# Reviewing an antibody Fv against a bacterial helix-turn-helix regulator

The binder covers a largely helical surface of a bacterial helix-turn-helix transcriptional regulator, where a hydrophobic patch flanked by lysines lies beside a stretch rich in acidic residues.

Target: MKNRIQRELEKKGKTIYYLHQKIGGNRTMVYNVVKGFSRATGPQREKIAAFLEVPEDELFDENGMAKK

Starting Fv: VH: QVQLVQSGAEVKKPGSSVKVSCKASGGSILFLPISWVRQAPGQGLEWMGWILLMLDRTNYAQKFQGRVIITADESSNTAYMELNSLKSEDTAVYYCAKKERASGGGSSSSNYGGIGIWGQGTMVTVSS VL: DIVLTQTPLSLPVSLGDQASISCRSSQSLLNSNGWRYFHWYLQKPGQSPKLLIYKASNRASGVPDRFSGSGSGTDFTLKISRVEAEDLGVYFCSQDNFFKSTTFGAGTKLELK

The predicted pose of the binder on its target:
């Protein structure tokens, strides 16, 4: 099932690869964060939220994991 | 820690334009919005707009739509606000600003705690 | 557009007084997560604004615990339990929705009577 971050990417017509290109950092880490396999760092949460134009609290839980 | 340093005070005539710069250090301006807020003497704070350079996206307050142009340059890590067709009521201190990540533990440590990083302000005086 | 109405516009106090400042929003600021994107700032004379309270009730780093904020979607309150000289200045309420527009209240001047 797609989580909130994946649904927002779909709404913008953008891939995880495109997101990674815009926010920088390690490609595999960004993929895992978006898919909900890994915690996001503070900077990653900020940049992903900015890219999606969605408040960070709507995308990530208190542990930095992607919300459903 | 990010710091924002603005260009110096300006005196302008009505009908002219002003362009204020805002240079960031300690972090890139590419990834998060840079906002512009002004304050007329003795008055409150008035949001003008922001730029998110990563997406080449701007958002302007309706009052300034058509008169304000907010831009940014990644290589110099500097944002700019240009205000055209100046009037005496545009006399104000102009601030650039950005959100700061909230310090503290747990769920309250997210960064939408509001605008925590402000430039020192740039006085623009419009007089005949 | 969201309008923030601050009261009072001027609040004369003696040092040691309790102070209370209200801000009312024309629309509910409660998002789907229950977070309120509502903030308080203090601007001291000659200085840039400084964040005091974020998301209605959270103190920014370095803000003394005599400051507290509360709110109920449209009605927000800032309280200072014992006013000190360093607390004097103009207080602004504000709303913003992440990467959208920002609105400020007109300000409340906290000053010695």
């Amino acid at each position: 099932m797609k989580n909130r971050i994946q649904r927002e990417l779909e709404k913008k017509g953008k891939t995880i690869y495109y997101l990674h290109q815009k926010i920088g950092g390690n490609r595999t880490m960004v993929y895992n964060v978006v898919k909900g396999f890994s915690r996001a760092t503070g900077p990653q949460r900020e940049k992903i939220a900015a890219f999606l134009e969605v408040p960070e609290d709507e995308l990530f839980d208190e542990n930095g994991m992607a919300k459903k | 820690q990010v710091q924002l340093v603005q260009s110096g005070a300006e005196v302008k005539k009505p009908g002219s334009s002003v362009k204020v710069s805002c240079k960031a250090s300690g972090g890139s301006i590419l990834f998060l919005p840079i906002s512009w807020v002004r304050q007329a003497p003795g008055q409150g704070l008035e949001w003008m707009g922001w730029i998110l350079l990563m997406l080449d996206r701007t958002n302007y307050a309706q009052k300034f739509q058509g008169r304000v142009i907010i831009t940014a340059d990644e290589s110099s890590n500097t944002a700019y606000m240009e205000l055209n067709s100046l009037k005496s009521e545009d006399t104000a201190v102009y601030y650039c600003a950005k959100k700061e990540r909230a310090s503290g533990g747990g769920s309250s440590s997210s960064n939408y705690g509001g605008i925590g990083i402000w430039g020192q302000g740039t006085m623009v005086t419009v007089s005949s | 557009d969201i309008v923030l109405t601050q009261t009072p516009l001027s609040l004369p106090v003696s040092l040691g007084d309790q102070a209370s400042i209200s801000c009312r929003s024309s629309q509910s600021l409660l998002n789907s997560n229950g977070w309120r994107y509502f903030h308080w700032y203090l601007q001291k004379p000659g200085q840039s604004p400084k964040l005091l309270i974020y998301k209605a009730s959270n103190r920014a780093s370095g803000v003394p615990d005599r400051f507290s904020g509360s709110g109920s979607g449209t009605d927000f309150t800032l309280k200072i339990s014992r006013v000190e000289a360093e607390d004097l200045g103009v207080y602004f309420c504000s709303q913003d929705n992440f990467f959208k527009s920002t609105t400020f209240g007109a300000g409340t001047k906290l000053e010695l009577k």

All structures and outcomes here come from computation, and none from experiment. Numbering runs sequentially along each chain rather than following an antibody scheme. Binder residues are marked VH or VL, and unmarked residues are the target's. Each variant is built on and compared with the template, the best design so far.

## VH Y112T

VH Y112, in CDR-H3, rests against E56 and hydrogen-bonds to the backbone of E56 and D57. The threonine variant roughly matches the template in silico and is not adopted. Threonine makes no lasting contact, and the contacts do not explain why the loss costs so little.

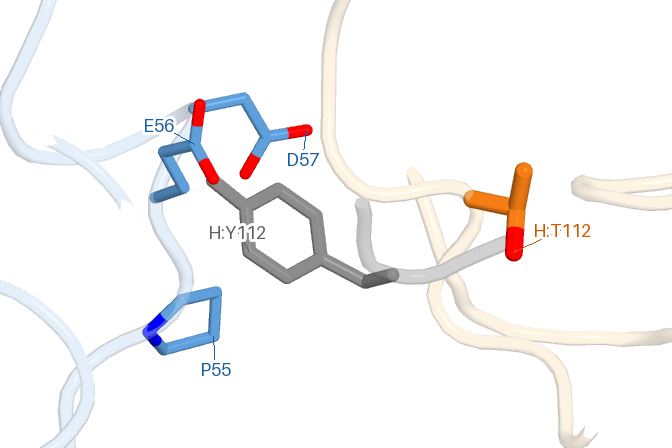
VH Y112T near P55, E56 and D57, with the old side chain gray, the new one orange and target residues blue. Each close-up shows one of several predicted models, with close polar atoms joined by dashes; the description keeps to bonds found in a majority of the models.

## VL F99D

VL F99, in CDR-L3, lies against A49, A50 and E53. With aspartate there, the design underperforms in silico. The pose shifts and the new carboxylate sits near E53, so lost hydrophobic packing is probably compounded by repulsion.

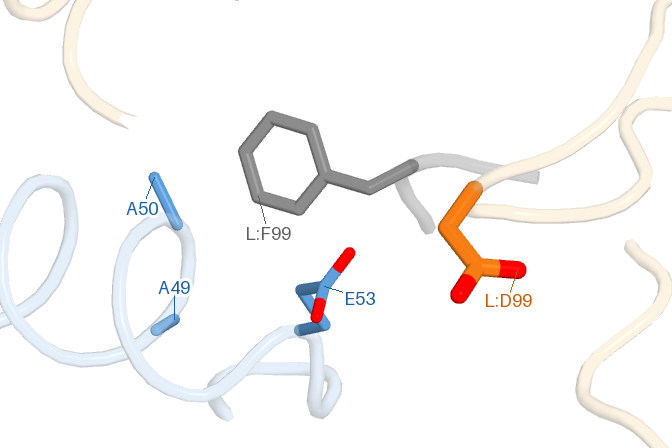
VL F99D beside A49, A50 and E53.

## VH S107N + VL K55N

VH S107 in CDR-H3 has no stable partner, while VL K55 in CDR-L2 forms a salt bridge with D57. This pair underperforms in silico. Neither asparagine holds the target, although VL N31 and VL Y37 gain hydrogen bonds to D57. The missing salt bridge is the likelier cause, but neither swap is tested alone.

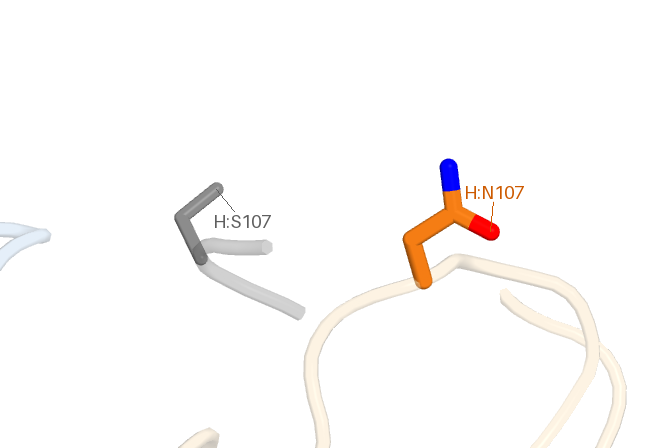
VH S107N, with the old binder laid onto the new pose and no target residue near enough to draw.

## VH F31M + VH R57G + VH R101M + VH N111Y

VH F31 touches I23 and K47, and VH N111 grazes E46 and E56. Salt bridges join VH R57 to E53 and VH R101 to E46 and E56. The variant underperforms heavily in silico. It cannot be placed reliably on the target, plausibly because two arginines facing an acidic surface are gone, though all four swaps are suspects.

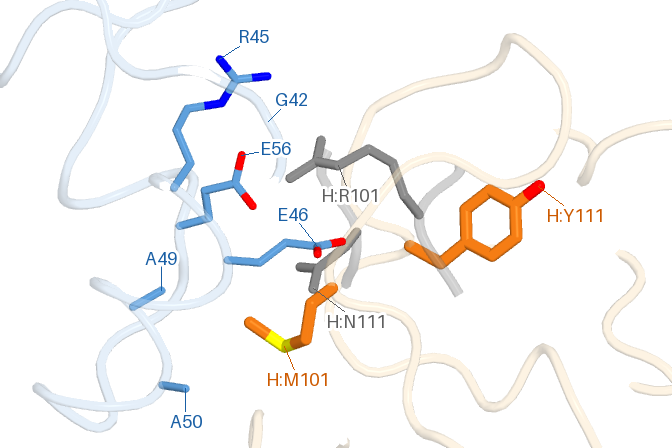
VH R101M + VH N111Y laid onto the template's pose, near G42, R45, E46 and E56.

## VL F99R

Arginine now replaces the VL F99 ring that covers A49, A50 and E53. In silico, it underperforms the template. The pose moves and arginine finds no steady partner, even in E53. Since both charges do worse, this spot appears to favor nonpolar packing.

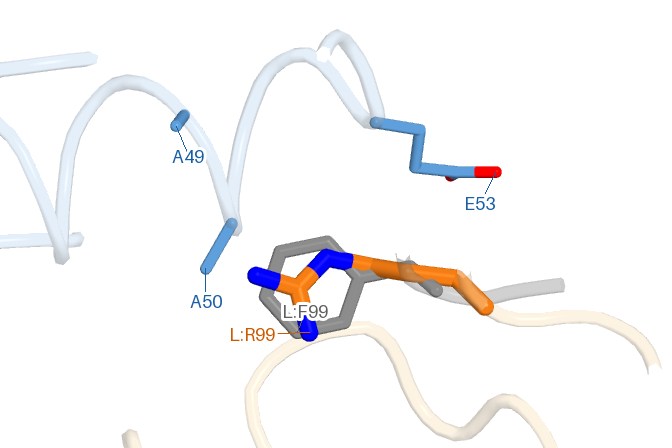
VL F99R beside A49, A50 and E53.

## VH F31H

VH F31, in CDR-H1, leans on I23 and K47. Histidine performs about equally in silico, so the template stands. It keeps both contacts and adds hydrogen bonds to the backbone of K22 and I23, which may only repay the cost of burying a polar ring.

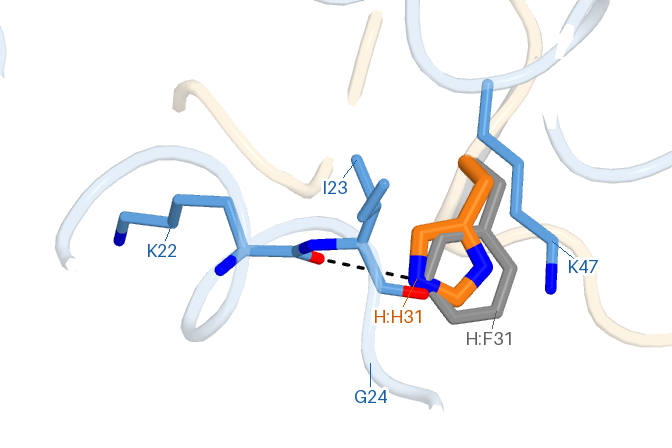
VH F31H with K22, I23, G24 and K47.

## VL N97Y

VL N97, in CDR-L3, makes no persistent target contact. The tyrosine variant outperforms in silico and becomes the template. Tyrosine has no steady contact either, but VL W35 trades D57 for V54, P55 and E58, while VH R101 loses its salt bridge to E46. The benefit seems indirect, perhaps through repositioned light-chain loops.

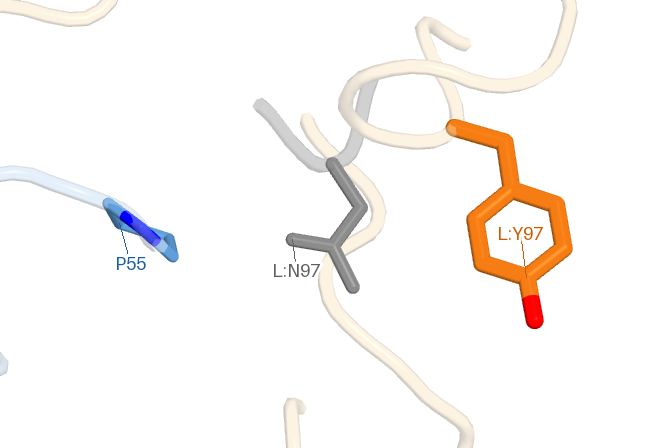
VL N97Y near P55.

## VH M54F + VH G113Y

VH M54, in CDR-H2, sits against K22, A50 and F51, while VH G113 in CDR-H3 has no regular contact. Together the swaps outperform in silico, and both are carried forward. Phenylalanine keeps the same partners, and tyrosine packs against and hydrogen-bonds to D57. In the shifted pose, VH F31 leaves I23 for E46 and A50, and VH R101 regains its E46 salt bridge. A rigid ring on the hydrophobic patch, the added grip on D57, or both could be responsible.

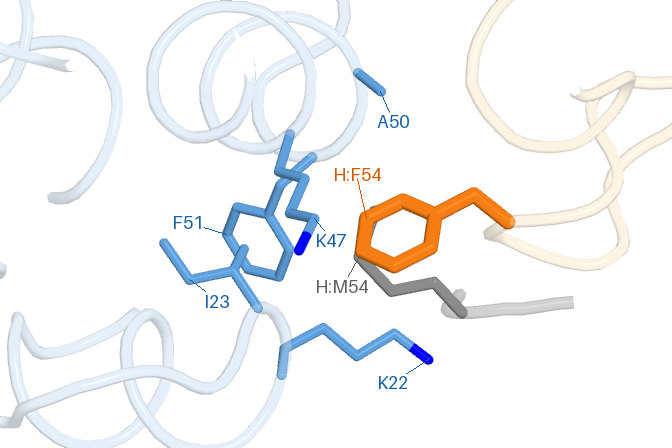
VH M54F among K22, I23, K47, A50 and F51.

## VH L32H

In this template, VH L32 of CDR-H1 has no steady hold on the target. Histidine underperforms by a wide margin in silico. It touches and hydrogen-bonds to E46, but VH Y112 releases E56 and VL F99 leaves V54. The new bond may come at the expense of fit elsewhere.

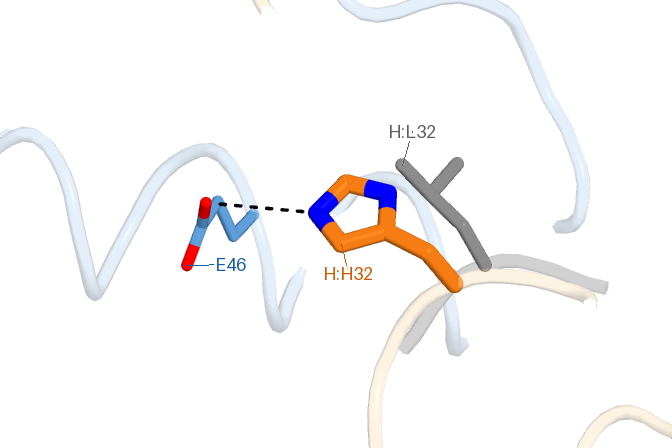
VH L32H beside E46.

## VH F54W

VH F54 contacts K22, A50 and F51. Enlarging it to tryptophan gives a variant that greatly underperforms in silico. The indole also reaches I23 and K47, but the pose shifts, pulling VH F31 off E46 and A50 and VH L55 off E53. The extra bulk probably displaces its neighbors.

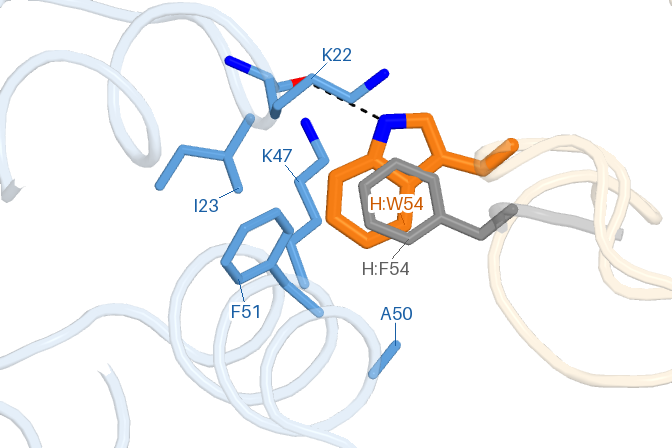
VH F54W among K22, I23, K47, A50 and F51.

## VH F54L

Leucine takes the place of the same ring on K22, A50 and F51. This variant also underperforms sharply in silico. Leucine retains those partners and adds a bond from its backbone to K22, yet the pose changes, VH F31 again loses E46 and A50, and the VH R101 salt bridge to E46 breaks. The site seems to select for shape as well as hydrophobicity.

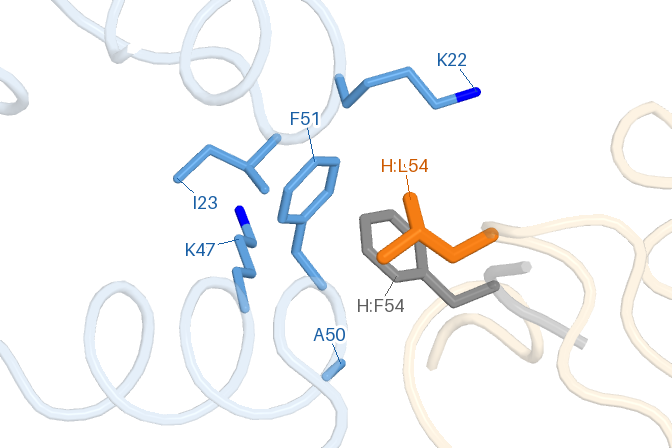
VH F54L among K22, I23, K47, A50 and F51.

## VH F31Y + VH S108P + VH S110V + VH I115M

VH F31 lies on E46, K47 and A50, and the three CDR-H3 residues lack stable contacts. The combination outperforms in silico, and all four swaps join the template. Tyrosine keeps the ring's partners, proline meets E56, and valine and methionine stay unengaged. The VH G106 backbone gains a hydrogen bond to R45, while VH R101 loses its E46 salt bridge. Proline may stiffen the loop helpfully, but no single swap can be credited.

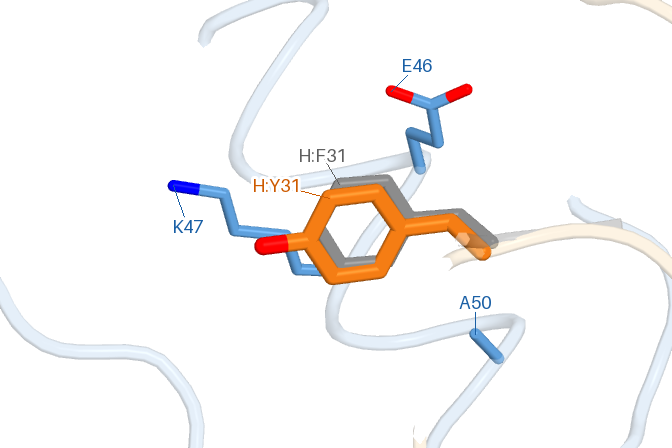
VH F31Y against E46, K47 and A50.

## VH L30K + VH L55T + VH Y112V + VL N31H

VH L55 touches F51 and E53, and VH Y112 covers P55 and E56. VH L30 and VL N31 have no steady partners. In silico, the variant underperforms. Threonine only brushes the target, the other new residues make no lasting contact, and the pose shifts. Lost packing from the two shortened side chains is a reasonable but unproven explanation.

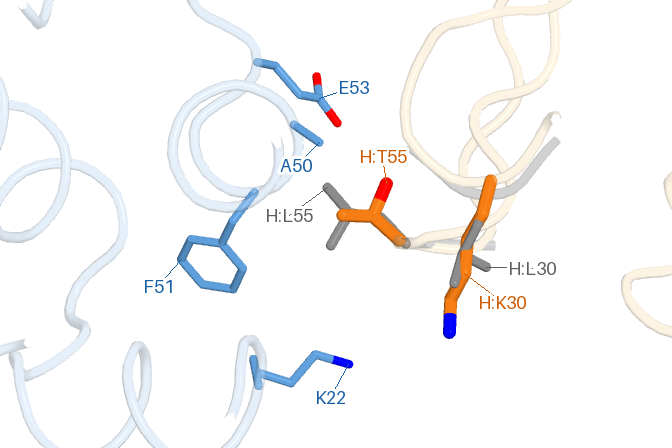
VH L55T + VH L30K with K22, A50, F51 and E53.

## VH L32H on the updated template

VH L32 now just skims E46. Histidine once more underperforms severely in silico. It again bonds to E46, and this time VH G105 and VH G106 lose R45 while VH P108 loses E56. In both backgrounds, histidine here appears to unsettle CDR-H3.

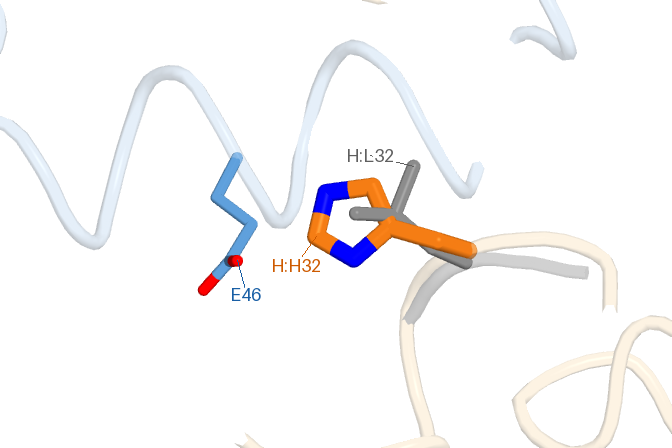
VH L32H next to E46.

## VH G105F

VH G105, in CDR-H3, hydrogen-bonds to R45 through its backbone. The phenylalanine variant underperforms in silico. Its ring reaches R39, R45, N63 and G64, but VH G106 loses its bond to R45, and VH P108 and VH Y112 stop packing against E56. Glycine probably permits a loop shape worth more than the added surface.

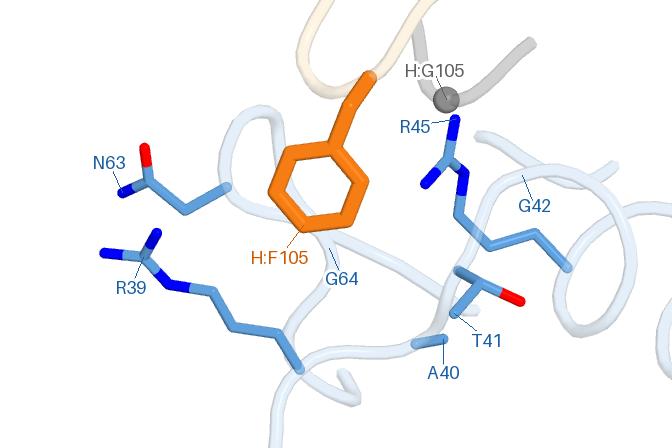
VH G105F near R39, R45, N63 and G64.

## VH L32F + VH F54Y + VH G106D + VH P108F

VH L32 grazes E46, VH F54 covers K22, I23, A50 and F51, VH G106 bonds to R45, and VH P108 touches E56. These swaps underperform by a large margin in silico. No dependable pose emerges, so contacts cannot show why, though crowding and an altered CDR-H3 are plausible.

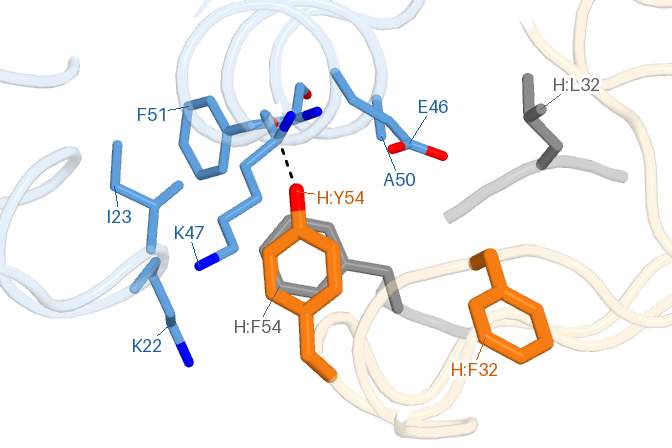
VH F54Y + VH L32F with K22, I23, E46, K47, A50 and F51.

## The resulting design and what the target favors

The best design carries VH F31Y + VH M54F + VH S108P + VH S110V + VH G113Y + VH I115M + VL N97Y. It far outperforms the start in silico, with a confidently predicted interface.

Best Fv: VH: QVQLVQSGAEVKKPGSSVKVSCKASGGSILYLPISWVRQAPGQGLEWMGWILLFLDRTNYAQKFQGRVIITADESSNTAYMELNSLKSEDTAVYYCAKKERASGGGSPSVNYYGMGIWGQGTMVTVSS VL: DIVLTQTPLSLPVSLGDQASISCRSSQSLLNSNGWRYFHWYLQKPGQSPKLLIYKASNRASGVPDRFSGSGSGTDFTLKISRVEAEDLGVYFCSQDYFFKSTTFGAGTKLELK

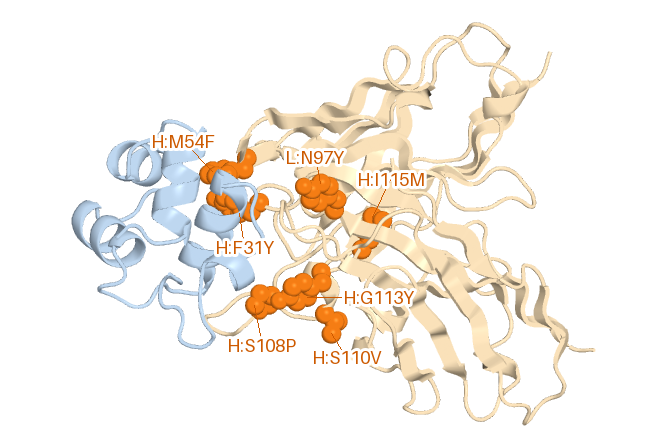
The whole complex, with the target pale blue, the binder pale orange and side chains that differ from the start as orange spheres.

On the hydrophobic patch, the predictions favor closely fitting rings: phenylalanine at VH 54 against I23, A50 and F51, phenylalanine at VL 99 against A50 and V54, and an aromatic residue at VH 31 beside K47. Along the acidic stretch, the favored design pairs VH R57 with E53, VH R101 with E56 and VL K55 with D57, although these are only tested alongside other swaps. Its CDR-H3 offers glycine backbones to R45, proline to E56 and tyrosines to P55 through D57, with apparently indirect help from VL Y97.

The predictions argue against charge at VL 99, histidine at VH 32, tryptophan or leucine at VH 54 and a bulky ring at VH 105. They favor preserving the fit of the whole interface over adding contacts at any one position.